The target is an anti-sigma factor antagonist from Bacillota.

Target sequence: MAELKINVPENFSVEEADAFRQEINGMFDGGEKQFLFDFSRCVFIDSTGLGVLVGIHKKCVKLGGTLKLKSISSQVMRVFELTRLDKVFDIQA

Starting nanobody, numbered sequentially along the chain: QVQLVESGGGSVQPGESLRLSCQASGRMFGLLTMAWYRQAPGKQRELVARITSGGNPKYGDSAWGRFTISRDNTRNTVYLQMTSLNVEDTAVYYCNGKISPLVINEDKREYWGRGTQVTVSS

Predicted complex (target, then binder):
């Protein structure tokens, strides 16, 4: 099964997070359900971005797909840890 | 690989409507920003409308107020509803797809259909 590798925005918040959500939902509608999100460009995430990720994760589970995250900076990882989302997501080395 | 196939073209009289369709092969349709371009004889190809995978449309000057782009990602189809057609709309209409900038692991990033003729004449 081929994973779709996706660049996460540099600032994963507010308008950028909503635009990202809409694009991924279009991909879900097209039949994609296996995602690898590359955070190498992402330097900031807020509660809007976290909510988008949780929503995508839930939809992947519902559809029998997968969501994996990679290349998370220590700054963004701390946000995941403070919200305990590091325990929810499949984070790759 | 994506193949794009247009349909719905034809000859109509001024003031009439047409609906163009473009069907994409394969599972990549949801990765594409889809667009319609047109080219009249002796003119440069121009953007008519485009629509992101998330459903956000944008229109070129020629389409303003008369044409509507839409898409159905579950059917791998993009549509162009054209109303109030006039003779200046006579052109070959091309379906275009560009891989979303979010998608990293695709080398070929743009696809074109063969075009469908629209002719508006009395």
């Amino acid at each position: 099964m081929a994973e779709l590798k996706i660049n996460v925005p540099e600032n994963f918040s507010v308008e950028e997070a909503d635009a990202f959500r809409q694009e991924i939902n279009g991909m879900f509608d097209g039949g994609e359900k296996q995602f690898l999100f590359d955070f190498s460009r992402c330097v900031f995430i807020d509660s809007t971005g976290l909510g988008v990720l949780v929503g995508i994760h839930k939809k992947c589970v519902k559809l029998g797909g997968t969501l994996k995250l990679k290349s998370i900076s220590s700054q963004v990882m701390r946000v995941f840890e403070l919200t305990r989302l590091d325990k929810v997501f499949d984070i790759q080395a | 690989q994506v193949q794009l196939v247009e349909s719905g073209g034809g000859s109509v009289q001024p003031g009439e409507s047409l609906r163009l369709s473009c069907q994409a092969s394969g599972r990549m349709f949801g990765l594409l920003t889809m667009a319609w371009y047109r080219q009249a004889p002796g003119k440069q190809r121009e953007l008519v409308a485009r629509i992101t995978s998330g459903g956000n449309p944008k229109y070129g000057d020629s389409a303003w107020g008369r044409f509507t782009i839409s898409r159905d990602n579950t059917r791998n189809t993009v549509y162009l509803q054209m109303t109030s057609l006039n003779v200046e709309d006579t052109a070959v209409y091309y379906c275009n797809g560009k891989i979303s900038p979010l998608v990293i692991n695709e080398d070929k990033r743009e696809y074109w259909g063969r075009g469908t003729q629209v002719t508006v004449s009395s």

All structures and mutation effects described here were computed predictions, not measurements.

## Mutant 1: Val103Asn

Val103, in the binder's CDR3, lay in light contact with the target's Leu4, Lys5, Ile6 and Met27. Replacing it with asparagine was predicted to destabilize the complex severely, and the starting design was kept. The mutant could not be placed reliably on the target. A polar amide was probably a poor match for these mostly hydrophobic surroundings.

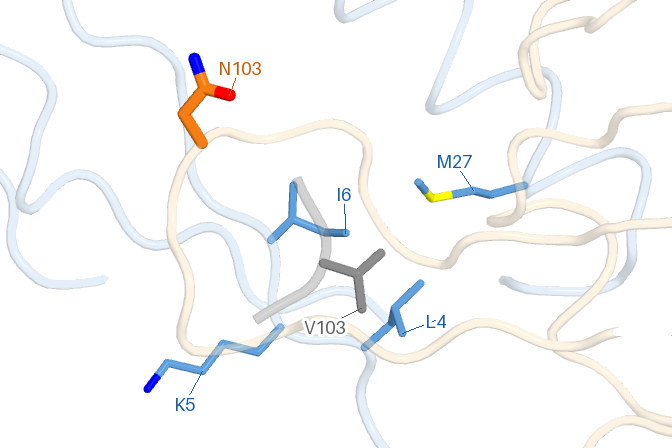
Val103Asn laid onto the earlier design's pose, with the old side chain in gray, the new one in orange, and target Leu4, Lys5, Ile6 and Met27 in blue. These views use one predicted model apiece and draw its polar contacts as dashes; the text counts only contacts that most of the models share.

## Mutant 2: Arg27His and Leu102His

The binder's Arg27, in CDR1, formed a salt bridge with target Glu32. Leu102, in CDR3, rested against target Phe20 and Glu23 and made a backbone-to-backbone hydrogen bond with Asn7. The double mutant was predicted to bind about as well as the starting design and was not adopted.

His27 only grazed target Gly30 and Glu32. His102 kept the backbone pairing and the Phe20 contact, adding a hydrogen bond to the Asn7 backbone, while binder Val103 settled against target Ile6. These gains may have offset the lost salt bridge.

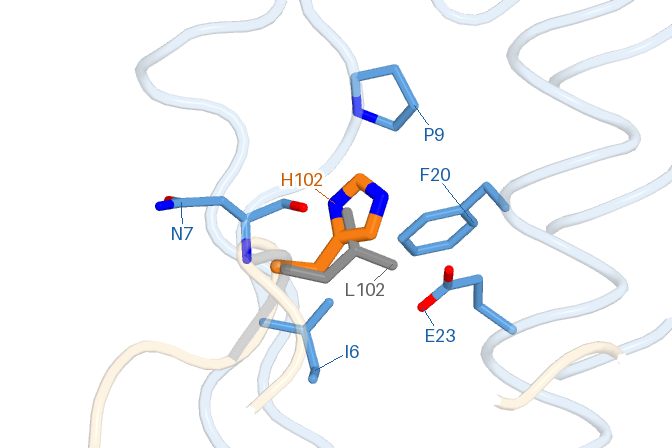
Leu102His with target Ile6, Asn7, Pro9, Phe20 and Glu23.

## Mutant 3: Ser100Thr

Ser100, in CDR3, hydrogen-bonded to Glu23 on the target's helix. Threonine came out level in the prediction, so serine stayed. Thr100 made the same bond, suggesting that either hydroxyl would serve and that the extra methyl group added little.

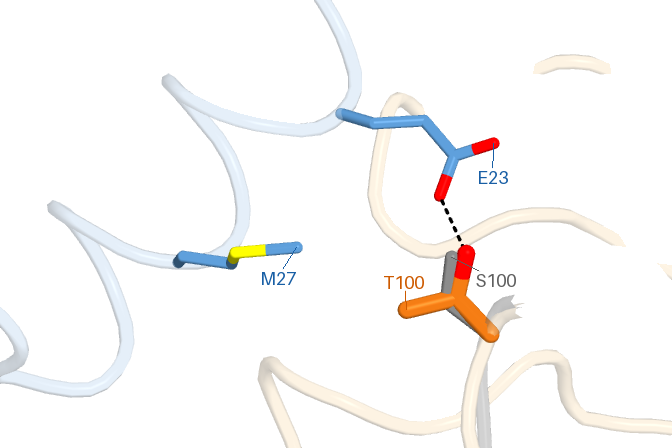
Ser100Thr with target Glu23 and Met27.

## Mutant 4: Gly30Tyr

The binder's Gly30, in CDR1, brushed the target's Gly26, Met27 and Gly30. With tyrosine here, the nanobody was predicted to bind worse, and the mutation was dropped.

Tyr30 lay against target Gly30 and Glu32 and hydrogen-bonded to the latter. However, binder Leu31 lost its contact with Glu32, and framework Asn73 lost its hydrogen bond to the target's Gly26 backbone. Accommodating the ring probably shifted the neighboring residues.

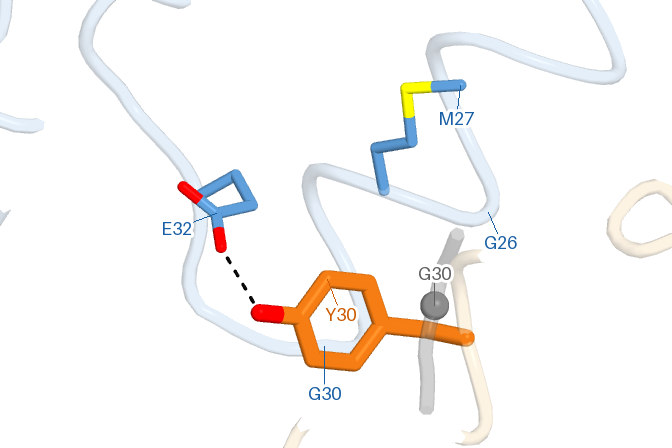
Gly30Tyr with target Gly26, Met27, Gly30 and Glu32.

## Mutant 5: Ser100Val and Val103Tyr

This mutant changed both Ser100, the hydrogen-bond partner of target Glu23, and Val103, which sat loosely beside target Leu4, Lys5, Ile6 and Met27. It came out far behind in the prediction and was discarded.

No dependable binding arrangement emerged. Valine lacks the hydroxyl that bonded to Glu23, and tyrosine may have been too large for position 103. Either or both could have been responsible.

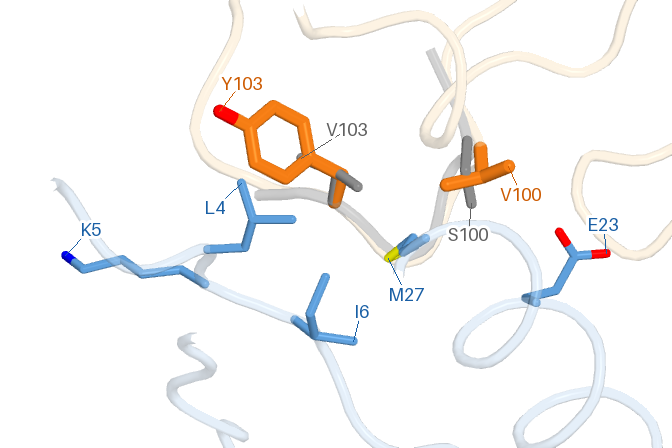
Val103Tyr and Ser100Val with target Leu4, Lys5, Ile6, Glu23 and Met27.

## Mutant 6: Thr52Val

Thr52, in CDR2, made only glancing contact with target Glu23. The similarly shaped valine left predicted stability essentially unchanged and was not carried forward. Val52 had no consistent contact with the target, so the threonine hydroxyl had apparently contributed little.

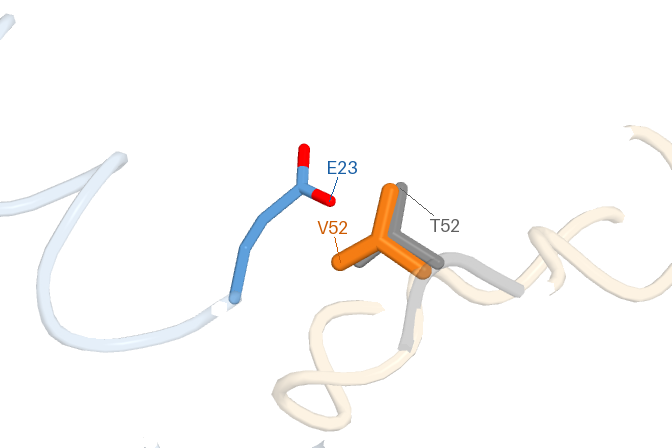
Thr52Val with target Glu23.

## Mutant 7: Gly30Arg

Arginine replaced the binder's Gly30, which lightly touched target Gly26, Met27 and Gly30. The mutation was predicted to destabilize the complex, leaving the starting design in place.

Arg30 leaned on target Gly30 and formed a salt bridge with Glu32. As with tyrosine, binder Leu31 lost Glu32 and Asn73 lost its bond to target Gly26. Binder Asn105 also lost its hydrogen bond to the target's Lys5 backbone. A favorable charge pair seemingly could not repay the disturbance caused by a large side chain.

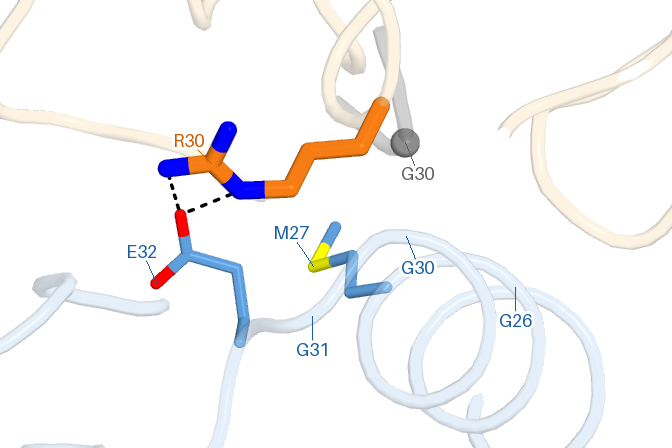
Gly30Arg with target Gly26, Met27, Gly30, Gly31 and Glu32.

## Mutant 8: Gly30Ser and Ile104Thr

The binder's Gly30 skimmed the target helix at Gly26, Met27 and Gly30. Ile104, in CDR3, lay along target Lys5, Ile6 and Asn7 and paired its backbone with that of Lys5. Together, the mutations were predicted to improve binding, and this became the best design so far.

Ser30 kept the light contacts and just reached target Glu32. Thr104 retained the backbone pairing and the Asn7 contact, and added a hydrogen bond to the Lys5 backbone. Threonine suits a strand and offers a hydroxyl, while serine is small enough for a tight space. Both may have helped, but neither was tested alone.

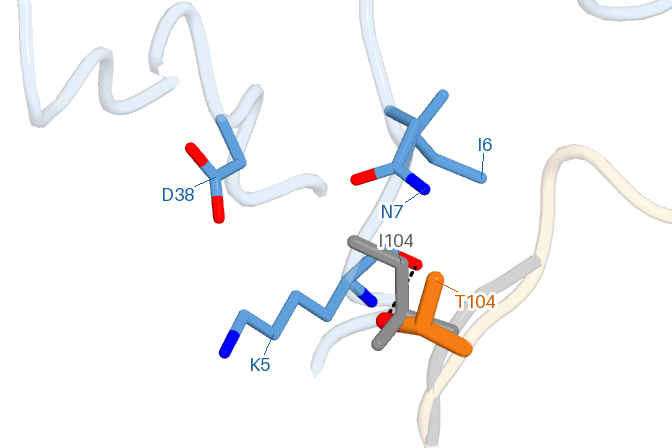
Ile104Thr with target Lys5, Ile6, Asn7 and Asp38.

## Mutant 9: Asn56Gln

Asn56, in CDR2, hydrogen-bonded to target Gln22. Lengthening it to glutamine made no appreciable difference to predicted binding, and asparagine was retained. Gln56 lost the bond and merely brushed target Ala19 and Gln22, which suggested that this bond carried little weight.

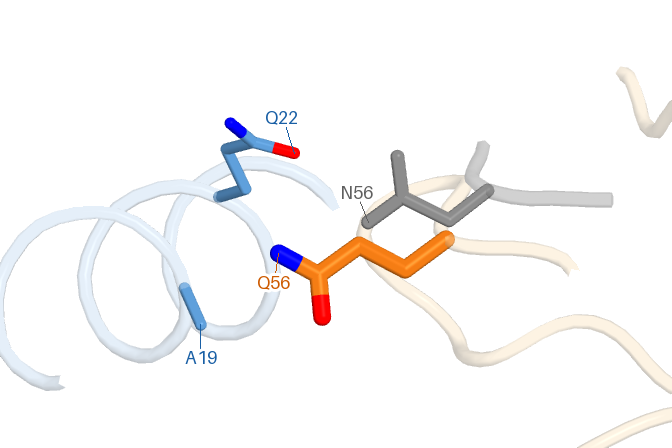
Asn56Gln with target Ala19 and Gln22.

## Mutant 10: Ser53Val

Ser53, in CDR2, faced the target's Glu23, Gly26 and Met27 with little contact. Valine was predicted to stabilize the complex and was carried forward.

Val53 fitted against all of these residues. Binder Ser30 also closed in on target Gly30, and the backbone of binder Gly54 gained a hydrogen bond to Glu23. A glycine in a helix leaves a shallow hollow, and valine probably filled the one at Gly26 while meeting the nonpolar side chain of Met27.

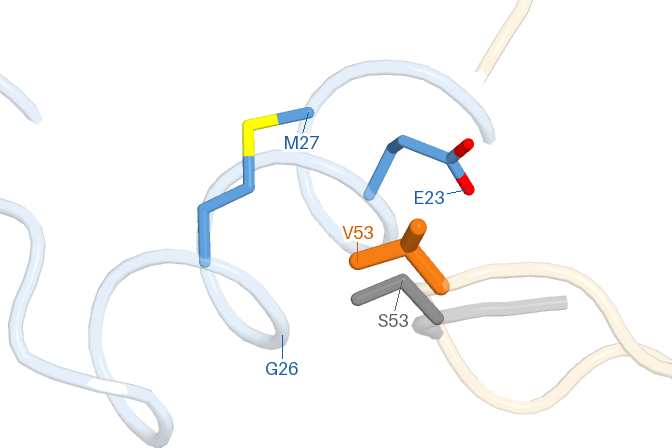
Ser53Val with target Glu23, Gly26 and Met27.

## Mutant 11: Ser30Val

The binder's Ser30 now rested on the target's Gly30. Changing it to valine put the mutant far behind the best design so far in the prediction, so serine remained.

Val30 still contacted target Gly30, but binder Leu31 lost Glu32, as it had beside tyrosine and arginine. That modest change did not fully explain so large a drop. Even valine's branched side chain may have been too bulky this close to the helix.

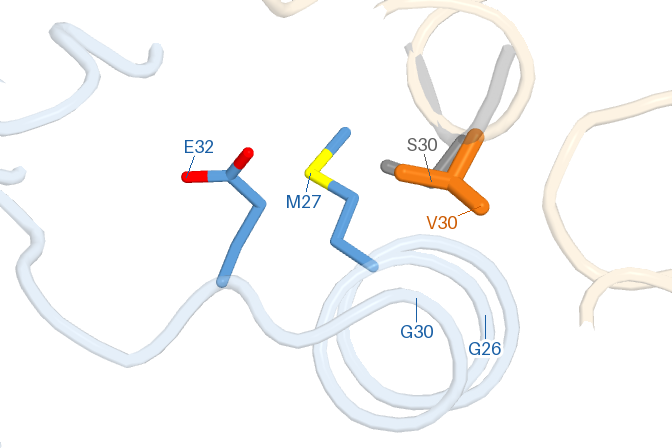
Ser30Val with target Gly26, Met27, Gly30 and Glu32.

## Mutant 12: Gly54Arg

Gly54, in CDR2, hydrogen-bonded through its backbone to target Glu23. The arginine mutant was predicted to bind much worse and was set aside.

Arg54 spread across target Gln22, Asn25 and Gly26, bonded to the Gln22 backbone and formed a salt bridge with Asp29. Binder Val103 also gained contact with target Ile6. Yet the original backbone bond disappeared, binder Val53 lost Glu23 and Met27, and Leu31 lost Glu32. The new contacts apparently came at the expense of CDR2's close fit.

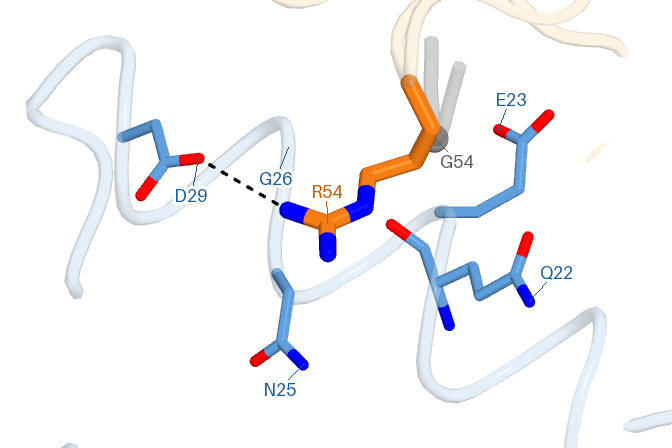
Gly54Arg with target Gln22, Glu23, Asn25, Gly26 and Asp29.

## Mutant 13: Gly54Asp

Aspartate, shorter than arginine and opposite in charge, replaced the same Gly54 that bonded to target Glu23. It was predicted to destabilize the complex greatly, and glycine was kept.

Asp54 pressed against target Gln22 and Glu23 without the backbone bond, and binder Val53 again lost Glu23 and Met27. Repulsion from Glu23 may have contributed, but similar losses with both charges pointed to a need for glycine's small size or backbone flexibility.

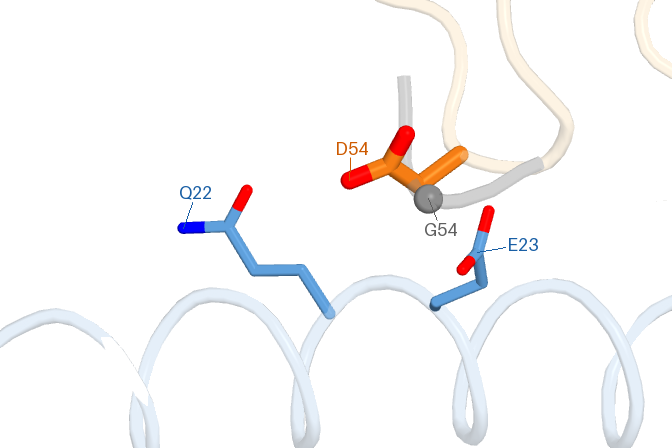
Gly54Asp with target Gln22 and Glu23.

## Mutant 14: Leu31Ile

Leu31, in CDR1, nestled against the target's Leu4, Met27 and Glu32. Its isomer isoleucine came out ahead in the prediction, giving a new best design so far.

Ile31 kept the hydrophobic contacts with Leu4 and Met27. It gave up Glu32, but binder Ser30 now lay against that residue and hydrogen-bonded to it. The altered branching probably allowed a better division of labor, with isoleucine on the nonpolar patch and serine at the carboxylate.

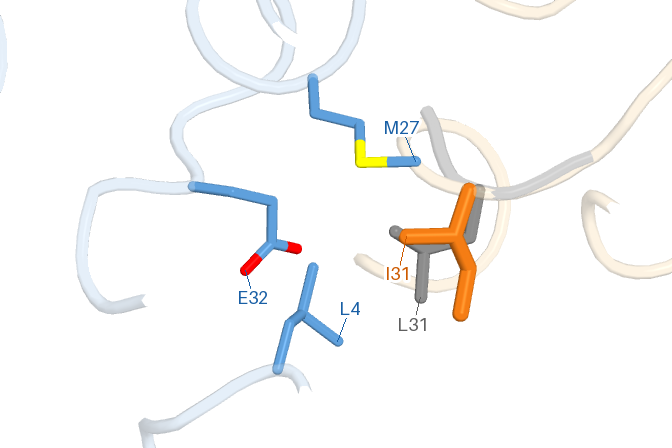
Leu31Ile with target Leu4, Met27 and Glu32.

## Mutant 15: Glu106Ile

Glu106, in CDR3, had no lasting contact with the target. With isoleucine in its place, the nanobody was predicted to bind better, and the mutation was adopted.

Ile106 made no persistent contact either. The only gain was renewed contact between binder Thr104 and target Asn7, which left the result largely unexplained. Isoleucine may have favored an extended CDR3, or removing a negative charge may have helped near an acidic target.

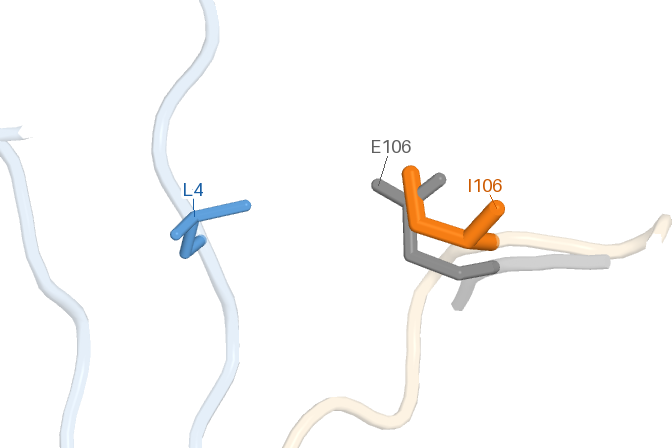
Glu106Ile with target Leu4.

## Mutant 16: Ser100Val and Leu102Lys

Ser100 hydrogen-bonded to target Glu23, while Leu102 sat against target Ile6, Phe20 and Glu23 and paired with the Asn7 backbone. The double mutant was predicted to bind far worse and was not kept.

Its position on the target was too uncertain to assign contacts. The mutations removed a hydroxyl and introduced a charge beside a hydrophobic patch, and either could have been costly. Both mutants containing Ser100Val fared badly, but each also carried another mutation.

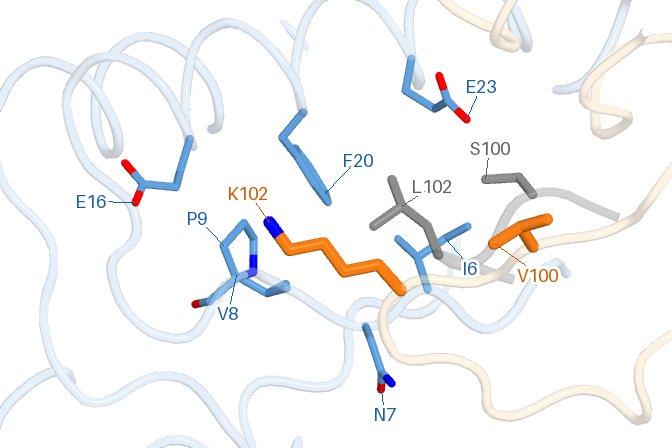
Leu102Lys and Ser100Val laid onto the earlier design's pose, with target Ile6, Asn7, Phe20 and Glu23 among the residues drawn.

## Mutant 17: Gly54Arg

Arginine was tried again at Gly54, whose backbone still bonded to target Glu23, now in a design carrying Ile31 and Ile106. It came out far behind in the prediction, and glycine stayed.

This time Arg54 lay only against target Gln22. Binder Val53 once more lost Glu23 and Met27, and Ser30 drew back from Glu32. The recurring losses supported the idea that a side chain here unseated Val53.

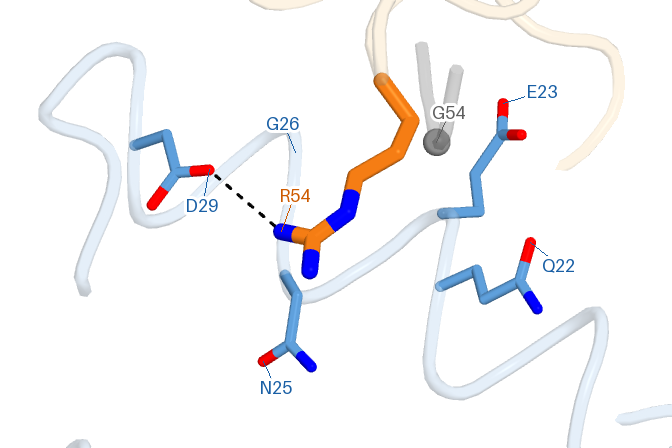
Gly54Arg with target Gln22, Glu23, Asn25, Gly26 and Asp29.

## Mutant 18: Val103Trp

Val103 remained in light contact with target Leu4, Lys5, Ile6 and Met27. Tryptophan was predicted to destabilize the complex sharply and was not adopted.

Trp103 leaned on target Leu4, binder Thr104 gained contact with Lys5 and Ile6, and Thr52 bonded to Glu23. Along the target helix, however, Met27 lost binder Ile31, Glu23 lost Val53, and Gln22 lost its bond with Asn56. The large ring probably wedged the binder away from the helix. Taken with the asparagine result, this suggested a site suited to a compact nonpolar residue.

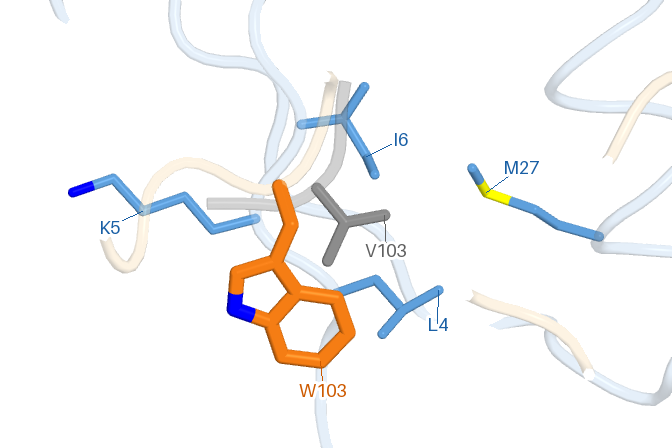
Val103Trp with target Leu4, Lys5, Ile6 and Met27.

## What the predictions favor

The best design overall was mutant 15, carrying Gly30Ser, Leu31Ile, Ser53Val, Ile104Thr and Glu106Ile. It was predicted to bind far better than the starting nanobody, with a confidently modelled interface.

Final sequence: QVQLVESGGGSVQPGESLRLSCQASGRMFSILTMAWYRQAPGKQRELVARITVGGNPKYGDSAWGRFTISRDNTRNTVYLQMTSLNVEDTAVYYCNGKISPLVTNIDKREYWGRGTQVTVSS

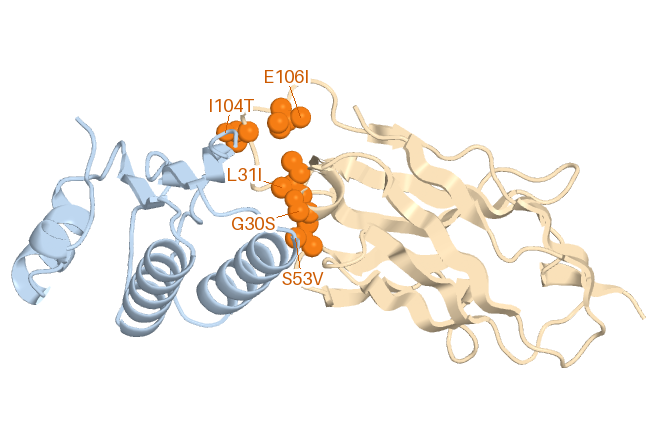
The whole final complex, with the target in pale blue, the binder in pale orange and the side chains that differ from the start as orange spheres.

The predictions favored a binder that held both a target strand and the neighboring helix. Along the strand, binder Leu102, Thr104 and Asn105 hydrogen-bonded to the backbone of target Glu3, Lys5 and Asn7. Compact hydrophobic side chains suited the nonpolar surface: Ile31 against target Leu4 and Met27, Val53 against Gly26 and Met27, Leu102 against Ile6 and Phe20, and Val103 close by. Histidine at 102 was tolerated alongside Arg27His.

Small hydroxyl residues suited the target's acidic side chains, with binder Ser30 at Glu32 and serine or threonine at position 100 for Glu23. Glycine was favored at 54, where its backbone also bonded to Glu23. Framework Asn73 added a bond to the target's Gly26 backbone, and isoleucine was preferred to glutamate at 106 for reasons that remained unclear.

The predictions argued against side chains larger than serine at binder position 30, replacing Gly54 with a charged residue, and polar or bulky residues at 103. Removing the hydroxyl at 100 and placing lysine at 102 were suspect, though neither was tested alone. New salt bridges did not make up for disturbing the close fit against the target helix.